Researcher: The target is a bacterial N6 adenine-specific DNA methyltransferase N-terminal domain-containing protein.

Target sequence: MYVRGKYRDVILPMFVLRRLDCLLEETKEQVKEEVAFQMEEFGLPDQDTDALREASGYVFYNIADVSLKDLTGNPSQLENNFKHYLDSFSDNVKEIIEKFDLYSGLEF

Starting minibinder: SPLAELKLLALIYRSFSKKYPDSKAAKDVLFQIFIGQAEKAFRENGVDPRVARRIFLENSGITPEDKKRFDKMWRERFGEEYSN

In silico complex, binder last:
């Protein structure tokens, strides 16, 4: 009972997050440059979402400074940094993260 | 294995899309996660994209309407050669 709920609540979302992070890694410097431009132009990091998607190469992006794999390098701030990382995704990914606990029909 | 990961992503799409059929933006993210992973498997492991595409179509339960968007994104990444 708890093993199955823990698998769906933790392991499956982390699998998807790792895939997202892996895909975004190649273009992360391009996204950082676009965030910096938007900060200068608008005073906010994410006002032109089409430009951020173009920079990432996907319909999604993450504007955090660090990748998921880099978070373990600061264990005292891990929880805060992980929350920031999740909050830094484009809205379409945040929808997936919010709904992952509702994957109750997935069989493995 | 790269094939097992692709199949898992297709099954995640199936479960998500069955429960949230109207979440078009989220489904499009799942398409691009699959497509990106298929490209990585091709580049790194030599997995034929046509095999990856078949895995998605056989396991995802994708509707004909949603398949139009998936196919457009697939062609944009792989071209016509791997779209059959």
């Amino acid at each position: 009972m708890y093993v199955r709920g823990k698998y769906r609540d933790v392991i499956l979302p982390m699998f998807v997050l790792r895939r997202l992070d892996c895909l975004l890694e190649e273009t992360k410097e391009q996204v950082k440059e676009e965030v910096a431009f938007q900060m200068e132009e608008f005073g906010l990091p994410d006002q032109d979402t089409d430009a951020l998607r173009e920079a990432s190469g996907y319909v999604f992006y993450n504007i955090a400074d660090v990748s998921l794999k880099d978070l373990t390098g600061n264990p005292s701030q891990l929880e805060n940094n992980f929350k920031h990382y999740l909050d830094s995704f484009s809205d379409n990914v945040k929808e997936i993260i919010e709904k992952f606990d509702l994957y109750s029909g997935l069989e493995f | 294995s790269p094939l097992a990961e692709l199949k898992l992503l297709a099954l995640i799409y199936r479960s998500f899309s069955k429960k949230y059929p109207d979440s078009k933006a989220a489904k499009d993210v799942l398409f691009q996660i699959f497509i990106g992973q298929a490209e990585k498997a091709f580049r790194e492991n030599g997995v034929d994209p046509r095999v990856a595409r078949r895995i998605f179509l056989e396991n995802s339960g994708i509707t004909p309407e949603d398949k139009k968007r998936f196919d457009k994104m697939w062609r944009e990444r792989f071209g016509e050669e791997y779209s059959n």

Modeller: Every structure and binding effect here is computed, not measured.

Researcher: What does E5N+F16W+A26F do to the binder?

Modeller: Predicted affinity decreases sharply, and the binder has no reliable placement. Originally its E5 rests against target F15, its F16 against K99, and its A26 against E95 and I96. Larger rings may crowd the helix bearing those last residues, but no single change can be blamed.

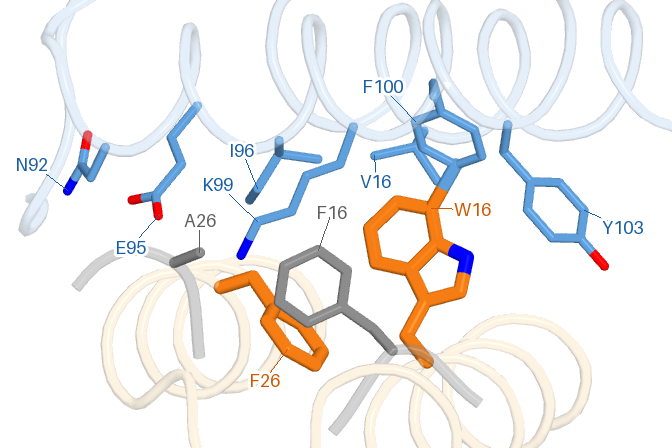
F16W and A26F near target E95, I96 and K99, with old side chains gray, new ones orange and target residues blue. Only one of the repeated predictions is pictured each time, with dashes for its possible hydrogen bonds; the description keeps to bonds found in a majority of the models.

Researcher: And L8Y+Q32R+K40W?

Modeller: The calculation strongly disfavors it and leaves the docking uncertain. Binder L8 contacts target F15, and binder K40 contacts C22. The binder's Q32 lies along target Y58 and V59, hydrogen-bonding to the V59 backbone. Which replacement disrupts this arrangement is unclear.

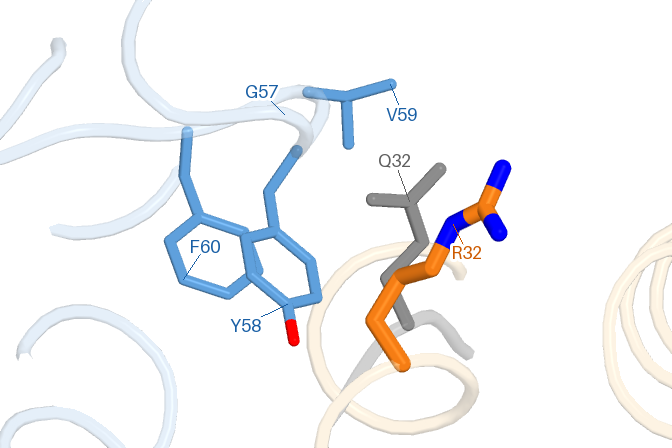
Q32R beside target G57, Y58, V59 and F60.

Researcher: What about E5D+L9E+D28S?

Modeller: It is predicted to diminish binding greatly, again without a dependable complex. Binder E5 and L9 both cover target F15, while binder D28 only grazes V59. Shortening one side chain and charging the other may leave that aromatic ring poorly covered.

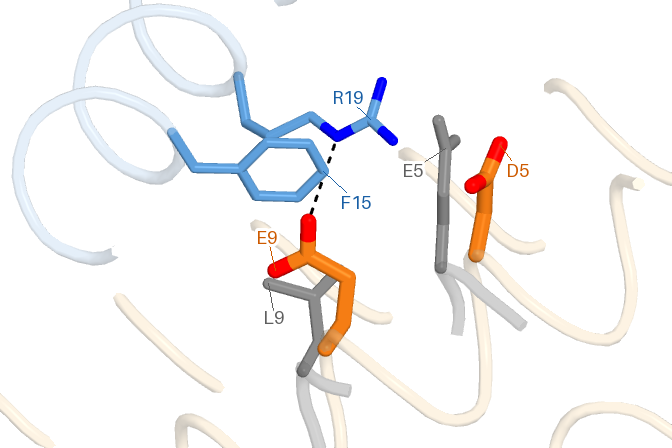
L9E and E5D near target F15 and R19.

Researcher: How does S15N+K19R+R77L fare?

Modeller: Predicted affinity decreases. Binder positions 15 and 19 make no lasting target contact before or after. R77, in the binder's fourth helix, donates a hydrogen bond to the backbone of target G57, which leucine's side chain cannot do. That is a plausible cause, though binder I33 also loses target F60.

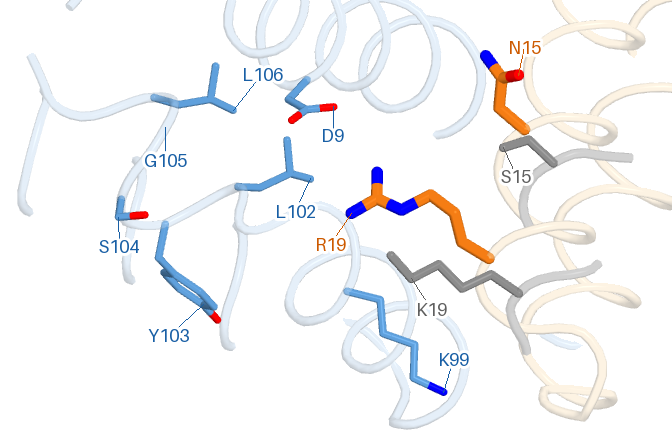
K19R and S15N, with target D9, K99 and L102 through L106.

Researcher: What happens with I33L?

Modeller: The calculation strongly favors it, and it becomes the running best. In the binder's second helix, isoleucine contacts target L20, L23 and F60; leucine keeps L20 and L23 but trades F60 for R19. Binder K40 also gains a salt bridge with target E26. Leucine branches farther from the backbone and suits helices well, so it may seat this helix better.

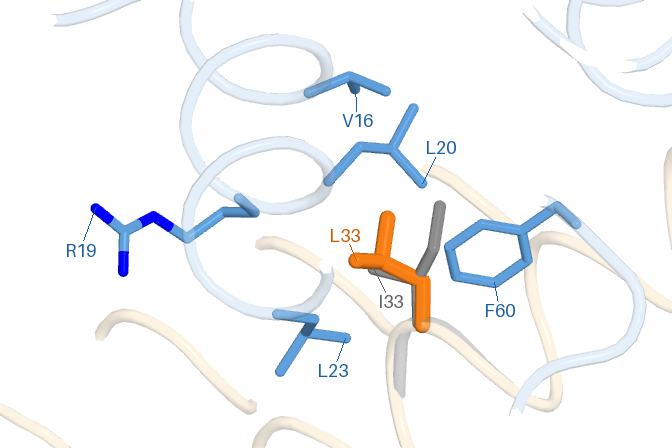
I33L among target V16, R19, L20, L23 and F60.

Researcher: With L33 in place, what about E5L+A25D+E65K?

Modeller: This set is disfavored by the calculation. In the running best, binder E5 contacts target F15 and forms a salt bridge with R19. Leucine touches both but cannot pair charges, which may explain the decline. Binder position 25 still just brushes target N92 and E95, and position 65 stays off the interface.

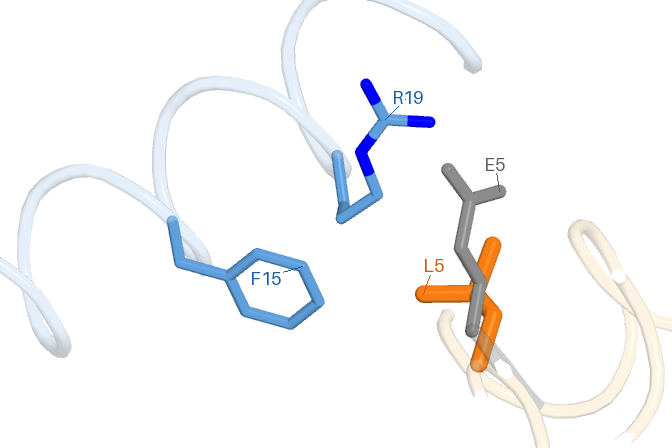
E5L beside target F15 and R19.

Researcher: And L33W?

Modeller: Predicted affinity decreases steeply, and no trustworthy binding arrangement emerges. The binder's leucine fits against target R19, L20 and L23, a space probably too tight for tryptophan's double ring.

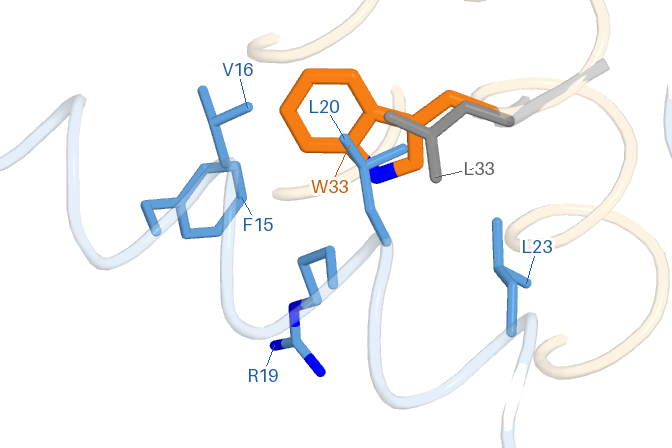
L33W with target F15, V16, R19, L20 and L23.

Researcher: What comes of L8M+L30F+Q37T?

Modeller: Together they are predicted to boost binding, and they join I33L in the running best. Binder L30 contacts only target I96, whereas phenylalanine also reaches V16 and F100. Binder position 8 stays on target F15, and position 37 remains marginal to R19 and L23. Fuller coverage of a hydrophobic patch by F30 is the likeliest explanation, but this round does not isolate it.

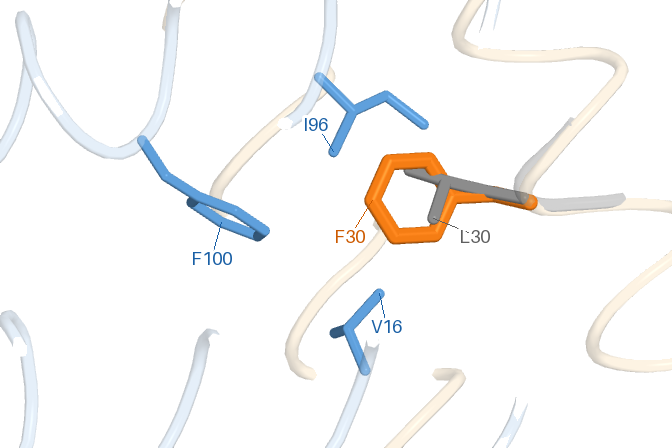
L30F with target V16, I96 and F100.

Researcher: How about R43V?

Modeller: Predicted affinity is essentially unchanged, so the running best keeps R43. Valine gives up the salt bridge to target E26, while binder K40 gains contact with target L23. The bridge seems dispensable, perhaps because K40 also pairs with E26 in the running best.

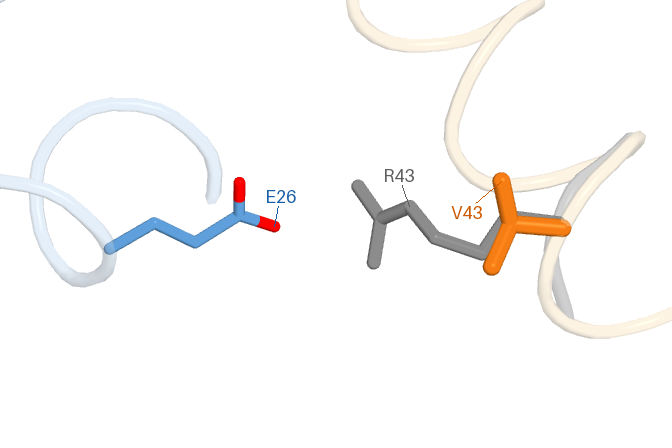
R43V near target E26.

Researcher: What does Q32W do?

Modeller: The calculation rates it about level, and Q32 stays. Tryptophan loses the hydrogen bond to the target's V59 backbone but still lies against Y58 and V59. Its broad ring may compensate through surface contact with that loop.

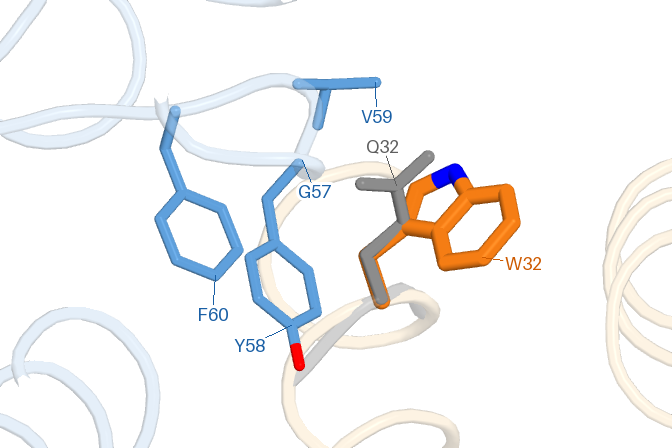
Q32W beside target G57, Y58, V59 and F60.

Researcher: And Q32L?

Modeller: That is predicted to diminish binding severely. Leucine keeps contact with target V59 but loses both the hydrogen bond and Y58. Comparing it with tryptophan suggests that the bond can go provided the side chain still covers Y58.

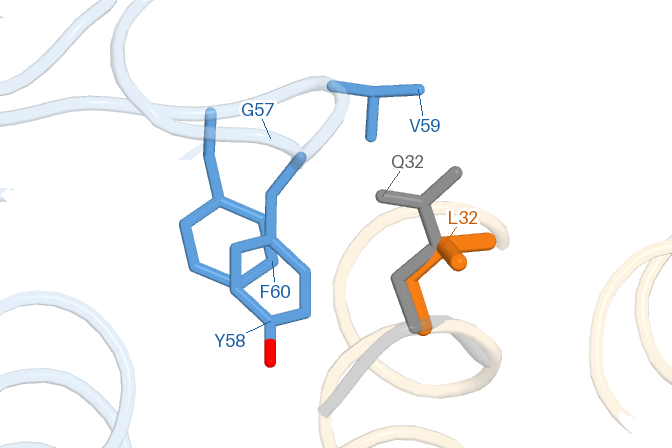
Q32L beside target G57, Y58, V59 and F60.

Researcher: What about D28S alone?

Modeller: Predicted affinity holds steady, and the change is not kept. Either side chain only skims target V59, although binder M8 picks up target L12. This points toward E5D or L9E as the trouble in the third round, albeit on a different background.

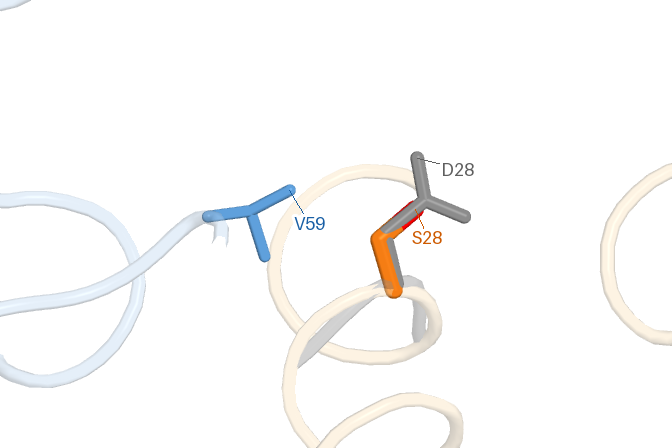
D28S near target V59.

Researcher: How does I12V fare?

Modeller: It is neutral in the calculation, so I12 remains. This isoleucine in the binder's first helix contacts target L12, F15 and V16; the shorter valine only brushes L12 and V16. Binder M8 gains contact with target L12, possibly offsetting the loss.

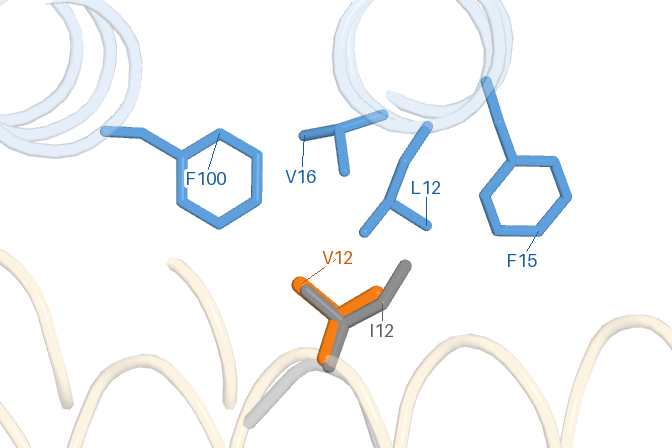
I12V with target L12, F15, V16 and F100.

Researcher: What happens with L9Y+Y20L+R77K?

Modeller: Predicted affinity decreases greatly. Binder Y9 keeps target F15, hydrogen-bonds to its backbone and reaches R19. However, binder L20 loses tyrosine's hydrogen bond to the target's K99 backbone, despite touching E95 and K99, and binder K77 lets go of G57.

Elsewhere, binder L33 gains target V16 and binder T37 gains R19, but binder E5 and I12 slip off F15, and binder A26 off E95. The lost hydrogen bonds and shifted packing may both contribute.

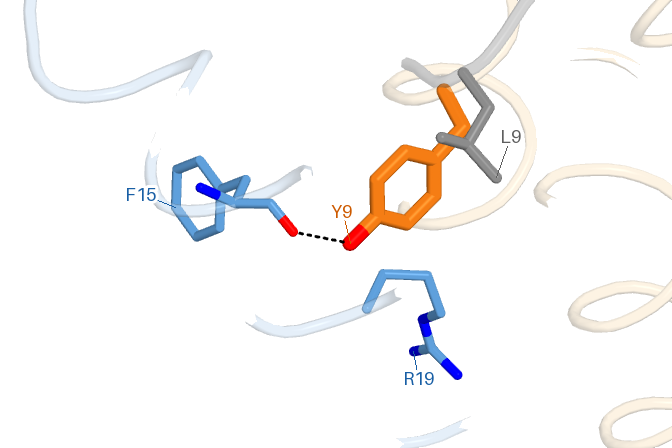
L9Y beside target F15 and R19.

Researcher: And F30P?

Modeller: The calculation disfavors it. Proline abandons target V16 and F100 and scarcely reaches I96. Binder F16 loses target K99, and binder A26 loses E95 and I96, while binder A25 and T37 settle against target N92 and R19, respectively. Proline probably both empties the hydrophobic patch and distorts the binder's helix.

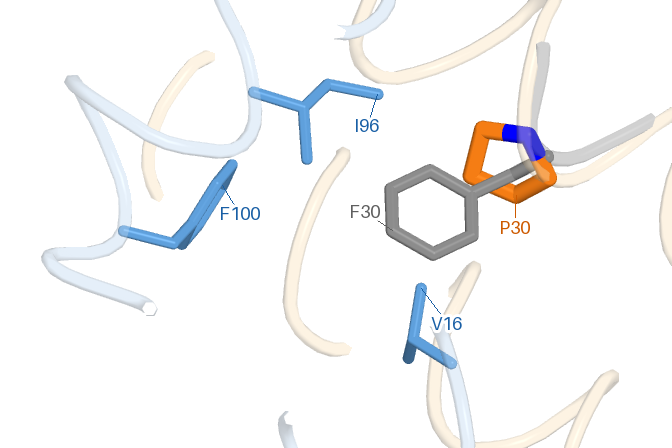
F30P with target V16, I96 and F100.

Researcher: What about V29I+L33K+G36N?

Modeller: Predicted affinity decreases drastically, and the binder's position becomes uncertain. In the running best, its V29 nestles among target F60, N92, V93 and I96, and its G36 sits lightly by L23 and Y58. Enlarging either could cause crowding, while lysine at binder position 33 would bring a positive charge near target R19, L20 and L23. These possibilities cannot be separated.

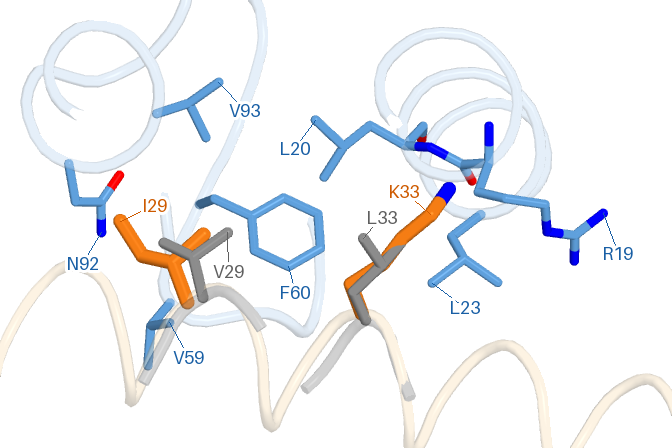
V29I and L33K laid onto the earlier design's pose, with target R19, L20, L23, V59, F60, N92 and V93.

Researcher: What does M8N do?

Modeller: It has little predicted effect, so M8 stays. Asparagine still contacts target F15, suggesting that this binder position need not be hydrophobic.

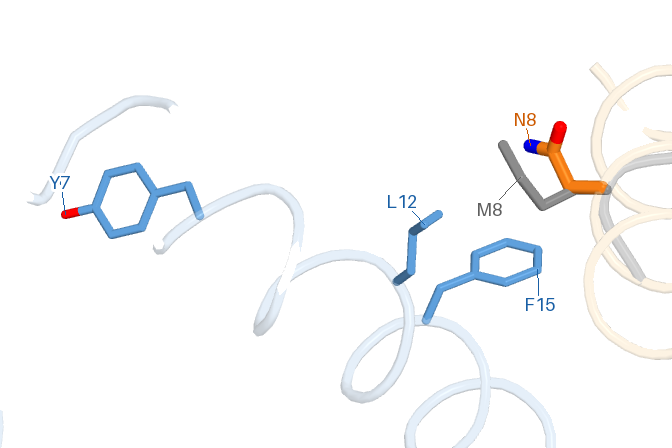
M8N with target Y7, L12 and F15.

Researcher: Which design is best overall?

Modeller: The one carrying L8M+L30F+I33L+Q37T. The calculation strongly favors it over the start and models its interface confidently.

Final sequence: SPLAELKMLALIYRSFSKKYPDSKAAKDVFFQLFIGTAEKAFRENGVDPRVARRIFLENSGITPEDKKRFDKMWRERFGEEYSN

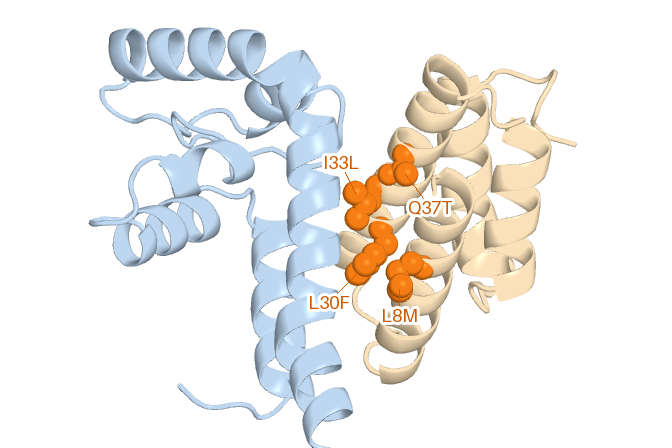
The final complex, with the target pale blue, the binder pale orange and side chains that differ from the start as orange spheres.

Researcher: What does this target want from a binder?

Modeller: The predictions favor a closely fitted hydrophobic center on the binder's second helix: leucine at 33 against target R19, L20 and L23, and probably phenylalanine at 30 against V16, I96 and F100. Small A26 and V29 sit against target I96, while the first helix's L9 and I12 cover target F15.

Around that center, they favor glutamine or tryptophan at binder position 32, covering target Y58 and V59. They also lean toward keeping binder E5 paired with target R19, and binder Y20 and R77 bonded to the backbones of target K99 and G57, though that evidence comes from combined changes. Binder positions 8, 12, 28 and 43 each accept a smaller side chain.

The predictions argue against tryptophan at binder position 33, leucine at 32 and proline at 30 and, less certainly, against new charges at 9 or 33 and extra bulk at 26.